Interviewer: The target is a histidine-containing phosphotransfer protein from Saliceae, possibly one domain of it. Target sequence: MDFGVAEEVEWKHLTGARWGLLNNLHHCFIASEQGIVNAQFCHIQTLKTEEEPDHVVRLINTYSIDVESILFELGSYIDLPDVDFSKLAALAQQVEERSSLMGAEHMRLACADLIQACRQMDKRNLSLSFNWIKNEFAHIRTKLEVIVQMERKIMRLESKHKK
The binder is an 88-residue minibinder. Starting sequence: MSLADRAIDIIDRYADAPDSPDDLYELIDELVDILAEYVRKAVRSGEFNPKRIRRLIAALIEMRREVDRNGDGRDLFADVRSEFEELR

This is the structural model for those sequences.
Amino acid sequence: MDFGVAEEVEWKHLTGARWGLLNNLHHCFIASEQGIVNAQFCHIQTLKTEEEPDHVVRLINTYSIDVESILFELGSYIDLPDVDFSKLAALAQQVEERSSLMGAEHMRLACADLIQACRQMDKRNLSLSFNWIKNEFAHIRTKLEVIVQMERKIMRLESKHKK
Amino acid sequence: MSLADRAIDIIDRYADAPDSPDDLYELIDELVDILAEYVRKAVRSGEFNPKRIRRLIAALIEMRREVDRNGDGRDLFADVRSEFEELR
Repeated sequence: MDFGVAEEVEWKHLTGARWGLLNNLHHCFIASEQGIVNAQFCHIQTLKTEEEPDHVVRLINTYSIDVESILFELGSYIDLPDVDFSKLAALAQQVEERSSLMGAEHMRLACADLIQACRQMDKRNLSLSFNWIKNEFAHIRTKLEVIVQMERKIMRLESKHKK
Repeated sequence: MSLADRAIDIIDRYADAPDSPDDLYELIDELVDILAEYVRKAVRSGEFNPKRIRRLIAALIEMRREVDRNGDGRDLFADVRSEFEELR
């Protein structure tokens, strides 16, 4: 029997939430050094409380779900023969605002570029900017998923302990 | 007293106390709470040094792993203490 595994799990339950925060801050600061996120994103990681242990996961999941939905809608309008630049700009503004609140800096910049293409009625730059947004969203989802997976692991360990 | 000074005082107090794994986990938890408060204040004030904070995070992770592995992380107290001194 591997007694070290059972003892290691028991040792970790007292520090699970702080262990999760420490690891997530590490990932956030790496991403911030790369410019993908800014300091607001790192700040968000510190907002979890014992009373609301899923707060950060909820913020991240809400962002990911909302942005995915808006980008799907954007994609359907951008392909229409009669491009509605005003509608596309409004959709991109919604993603830009959410990205600013989350600290998703590369997403915010990509959205600003699309909004500018809409103002110029520049259909070629519209397509390029939308591809940039899609690539940035795929990239940040990877970073967000690492954080969410760690948070879920910690919540599972804390739940096991609360019986 | 600054947040860094609080962390240094806590480390020094634990260095003088009886050694147990539970005490070391409690120390790490207290230091992480101070780190979180430091990050919140640094972001709001604009005094944000991401490289130094990242080094402190890495030192705390290493201490936590050492306690997990061997039940003891006291050899890493000087490293963690030094990283908090850099944040003063």
Everything here is computed, not measured: outcomes are judged from modelled structures of the complex and how well their interfaces score. The first replacement is Y25→M, in the binder's helix 2. Does it strengthen or weaken the complex with the target?

Designer: Neither, by prediction; it ranks about level with the starting design, which stays the best design so far. Y25 rests against target T15. M25 reaches target H13 instead, and binder D29 loses its own contact with T15. Perhaps one modest contact at the rim simply stands in for another.

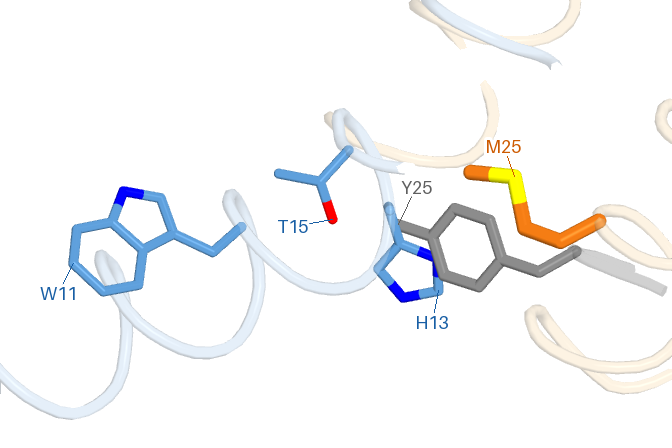
Close-up of Y25→M, with the old side chain in gray, the new one in orange and target residues W11, H13 and T15 in blue. Each close-up shows one of several predicted models, with close polar atoms joined by dashes; a bond that most other predictions lack is treated as absent in the text.

Interviewer: Next, two replacements in helix 2, made together on the starting design: D22→E and A36→G. What happens to binding if we go with them?

Designer: It is predicted to get weaker, so the starting design carries on. D22 only grazes target L14, and E22 has no lasting contact. A36 sits against target T46, while G36 hardly reaches it. Glycine has no side chain to fill that spot, which may contribute, but the pair can't be separated.

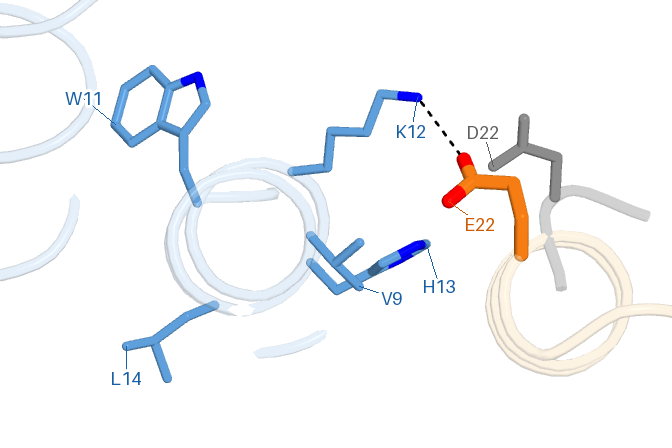
Close-up of D22→E, with target residues V9, W11, K12, H13 and L14.

Interviewer: Now helix 3, again from the starting design: L60→W together with D68→S. Is this variant predicted to be the better binder here?

Designer: No, it is predicted to be far worse, and the starting design stays in place. L60 packs against target L22, whereas D68 has no steady contact with the target. The model finds no reliable placement for the variant, so there are no new contacts to read. Tryptophan's bulk may be too much beside L22, though D68→S came along with it.

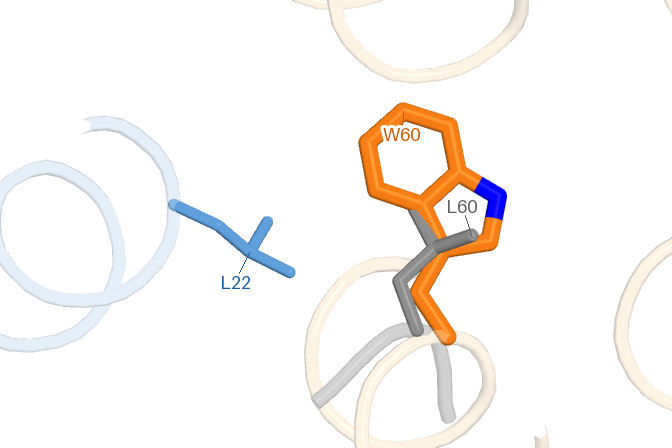
Close-up of L60→W, with target residue L22.

Interviewer: Could you say whether the binder attaches better than before after A36→G in helix 2 plus R64→Y in helix 3, both on the starting design?

Designer: It attaches much less well, according to the prediction, and the starting design is kept. A36 touches target T46; R64 hydrogen-bonds to target T15 and lies against target W19. Tyrosine lacks arginine's positive charge, and glycine removes a side chain, so either could hurt. With no trustworthy pose for the variant, the contacts can't say which matters.

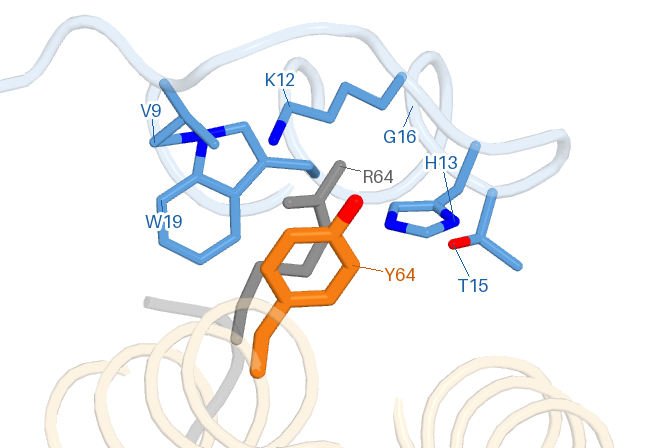
Close-up of R64→Y, with target residues V9, K12, H13, T15, G16 and W19.

Interviewer: K51→R is a single replacement in helix 3 of the starting design. Does the variant bind the target more tightly than the best design so far?

Designer: No, the prediction is about equal, so the starting design remains. K51 packs against target E33, and R51 only brushes it. Binder Y25, D29 and R64 also lose their contacts with target T15. Both lysine and arginine are positively charged beside the acidic E33, which may be why so little changes overall.

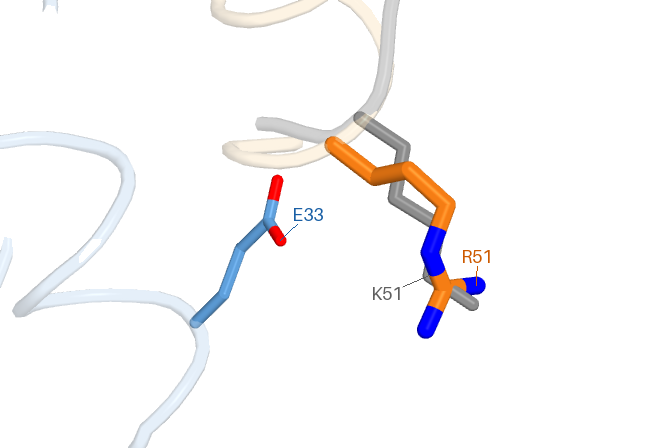
Close-up of K51→R, with target residue E33.

Interviewer: Two neighbours in helix 2 of the starting design change together: L35→F and A36→P. Do they strengthen or weaken the complex?

Designer: They strengthen it, by prediction, and this variant becomes the best design so far. L35 just grazes target L22 and L25; F35 packs firmly on L25. P36 keeps A36's contact with target T46. Nearby, binder Y38 gains target F29, and V39 picks up target C42 and H43 while giving up T46. The larger aromatic ring at 35 may cover more greasy surface, but the pair shares the credit.

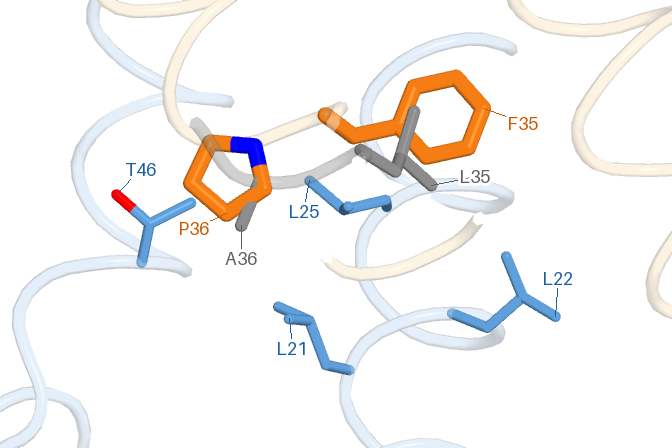
Close-up of L35→F and A36→P, with target residues L21, L22, L25 and T46.

Interviewer: Building on that F35/P36 design, V39→I in helix 2 is paired with F48→P in the loop before helix 3. What happens to binding?

Designer: It is expected to weaken, so the F35/P36 design stands. I39 still touches target F29 and H43, adding L25 and T46 but losing C42. F48 packs on target F29, S32 and A39, while P48 keeps only A39. Binder P50 also loses S32 and E33. Losing the aromatic ring at 48 is a plausible cause, though this pair alone doesn't prove it.

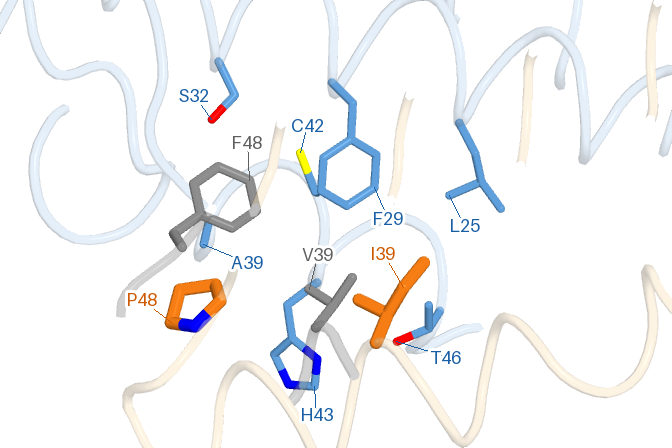
Close-up of V39→I and F48→P, with target residues L25, F29, S32, A39, C42, H43 and T46.

Interviewer: On the same best design, I53→L in helix 3 only swaps one greasy side chain for another of equal size. Is it predicted to be the better binder?

Designer: No, it is predicted to be worse, and the F35/P36 design is retained. Both I53 and L53 pack on target F29. Elsewhere the contacts are mixed: binder I28, V32 and F35 gain target W19, R18 and L22, while Y38, V39 and F48 lose F29, H43 and S32. That balance doesn't clearly explain the drop.

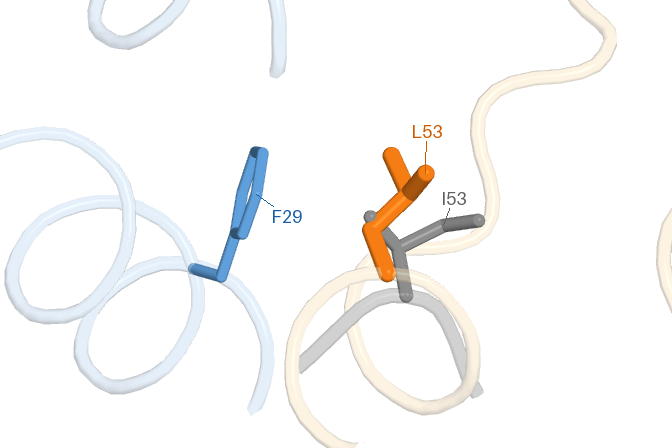
Close-up of I53→L, with target residue F29.

Interviewer: P50→I sits in helix 3, again on the F35/P36 design. Does the binder attach better than before?

Designer: No, much less well in the prediction, so the best design so far is unchanged. P50 touches target F29, S32 and E33; I50 keeps S32 and E33 but loses F29. Binder Y38 also lets go of F29. Weaker greasy packing around F29 may contribute, yet V32, V39 and R40 gain contacts, and the size of the fall isn't really accounted for.

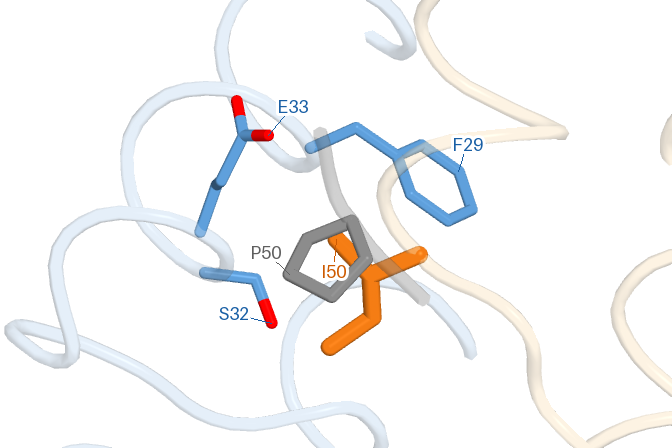
Close-up of P50→I, with target residues F29, S32 and E33.

Interviewer: R44→P is in helix 2 of that same design. R44 has no steady contact with the target, so does the variant bind more tightly?

Designer: Less tightly, by prediction, and the F35/P36 design is kept. P44 does gain target H43, but the whole pose shifts. Binder P36 loses target T46, Y38 loses F29 and V39 loses H43, while I28 and V32 find target W19 and R18. Proline restricts the backbone, which may disturb the helix here; a new contact hasn't paid for that.

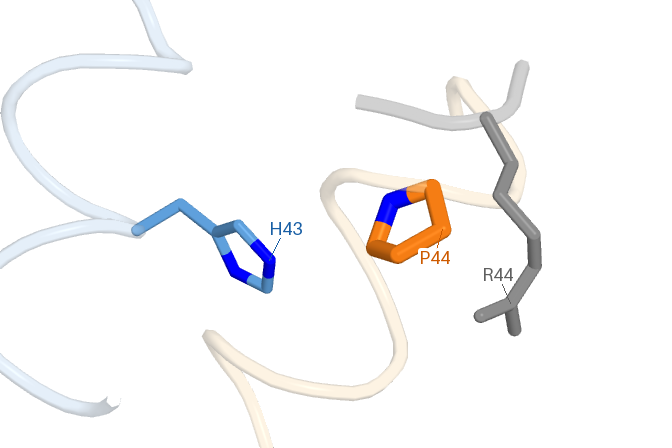
Close-up of R44→P, with target residue H43.

Interviewer: Back to the loop: F48→W, alone on the F35/P36 design. Does it strengthen or weaken the complex?

Designer: Neither; it is predicted to be about the same, so F48 remains. W48 keeps target F29, S32 and A39, adds C42 and forms a hydrogen bond to S32. Meanwhile binder D29 loses its salt bridge with target R18. Both side chains are large and aromatic, which probably explains why this spot accepts either.

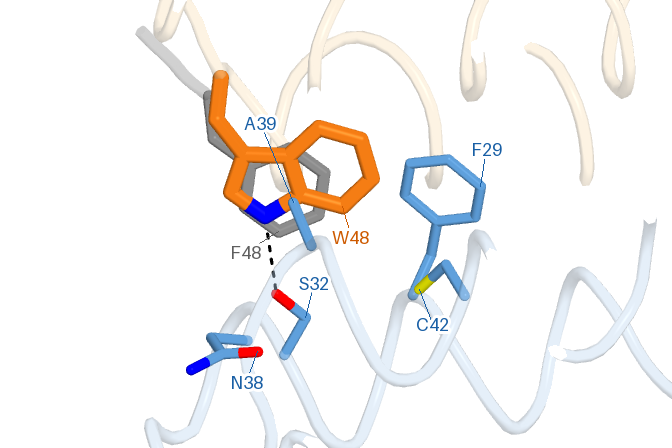
Close-up of F48→W, with target residues F29, S32, N38, A39 and C42.

Interviewer: Two replacements go onto the F35/P36 design together, Y25→A in helix 2 and L60→F in helix 3. What happens to binding?

Designer: It gets far weaker in the prediction, and the best design so far stays put. Y25 only brushes target T15 in this design, while L60 packs on target L22. The model gives no dependable pose for the variant, so its contacts can't be compared. A bulky ring at 60 may fit poorly, but Y25→A is mixed in.

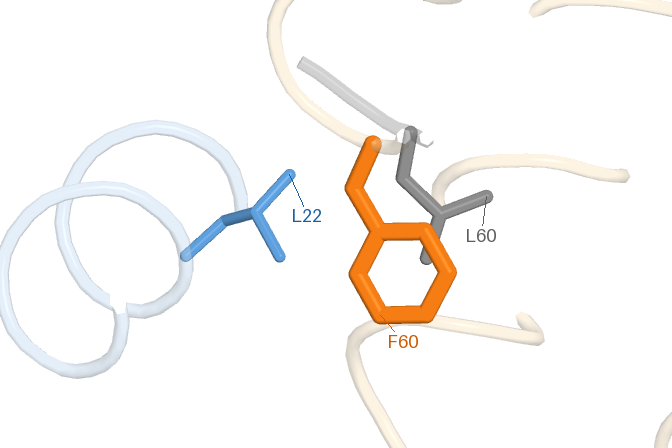
Close-up of L60→F, the variant laid onto the earlier design's pose, with target residue L22.

Interviewer: I57→S puts a small polar residue in place of a greasy one in helix 3, still on the F35/P36 design. Is it predicted to be the better binder?

Designer: Yes, it is predicted to be better, and it becomes the best design so far. I57 packs on target L22, L25, H26 and F29. S57 keeps H26 and F29 and adds a hydrogen bond to H26. Binder F35 now reaches L22 and F29, though D29's salt bridge with target R18 and Y38's contact with F29 disappear. A polar partner for H26 may outweigh the lost greasy contact.

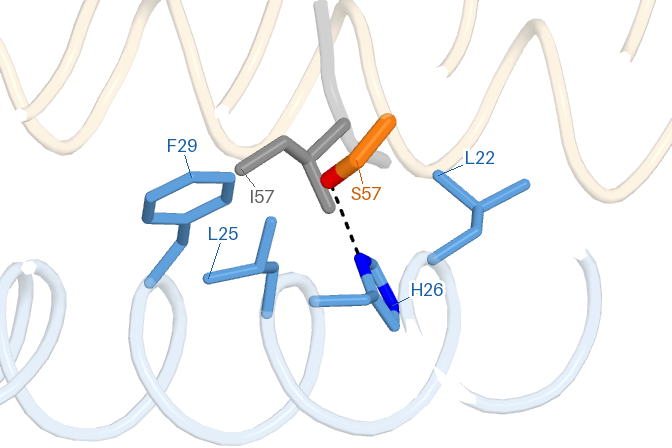
Close-up of I57→S, with target residues L22, L25, H26 and F29.

Interviewer: On this S57 design, P36→A in helix 2 comes with A58→S in helix 3. Does the binder attach better than before?

Designer: Much less well, according to the prediction, so the S57 design holds. P36 packs on target T46, whereas A36 merely grazes T46 and L21. At 58, both alanine and serine just touch target H26. Binder V39 also loses target C42 and H43. Less packing near T46 is a possible reason, but the replacements weren't separated.

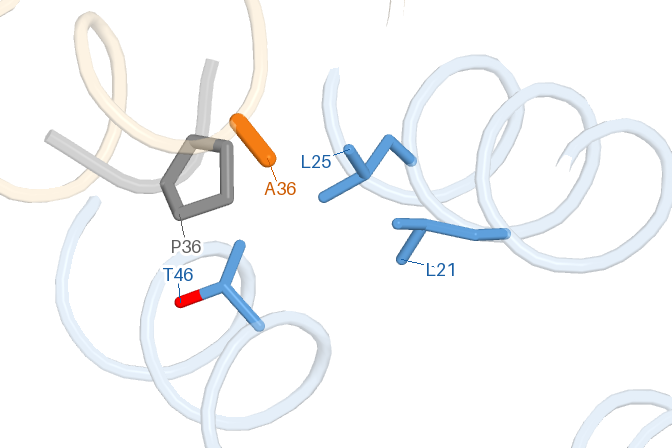
Close-up of P36→A, with target residues L21, L25 and T46.

Interviewer: F48→P returns, this time alone on the S57 design. Does it bind more tightly than the best design so far?

Designer: No, far less tightly by prediction, and the S57 design is kept. F48 packs on target F29, S32 and A39; P48 holds only A39, and the pose shifts. Binder F35 loses F29 as well. The missing aromatic ring is the likely culprit, since tryptophan at 48 ranks level with phenylalanine.

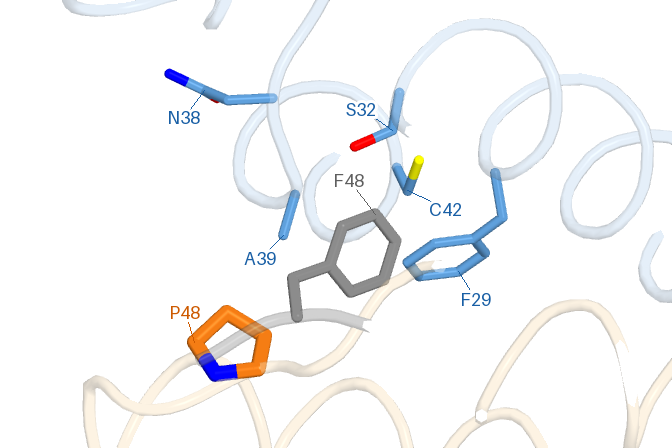
Close-up of F48→P, with target residues F29, S32, N38, A39 and C42.

Interviewer: So which design comes out on top?

Designer: The one carrying L35→F, A36→P and I57→S, predicted to be far better than the start. Final sequence: MSLADRAIDIIDRYADAPDSPDDLYELIDELVDIFPEYVRKAVRSGEFNPKRIRRLSAALIEMRREVDRNGDGRDLFADVRSEFEELR

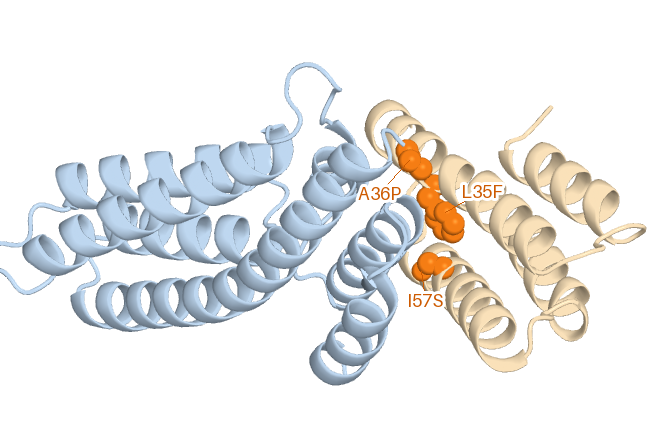
The whole final complex, target in pale blue and binder in pale orange, with the side chains that differ from the start as orange spheres.

Interviewer: What does this target want from a binder?

Designer: The predictions favor a large aromatic at 48, against target F29, S32 and A39; proline there is the thing to avoid. At 57, small and polar serine, beside H26, is preferred to isoleucine. In helix 3, I53 and P50 are best left alone, though the contacts don't fully say why.

Some lessons stay tentative. F35 and P36 look good as a pair, and every variant with glycine or alanine newly placed at 36 falls, always with another replacement alongside. L60 seems to suit target L22, as both variants with a bulkier aromatic there collapse, again in company. R44→P warns against adding proline to helix 2 carelessly, even though P36 is accepted.

Charge matters too, at least on the modelled contacts: binder D33 pairs with target R18, and R54 with target E33, but neither was varied. K51 also sits by E33, and arginine does about as well there. The rim near target T15 looks forgiving, since Y25→M changes little.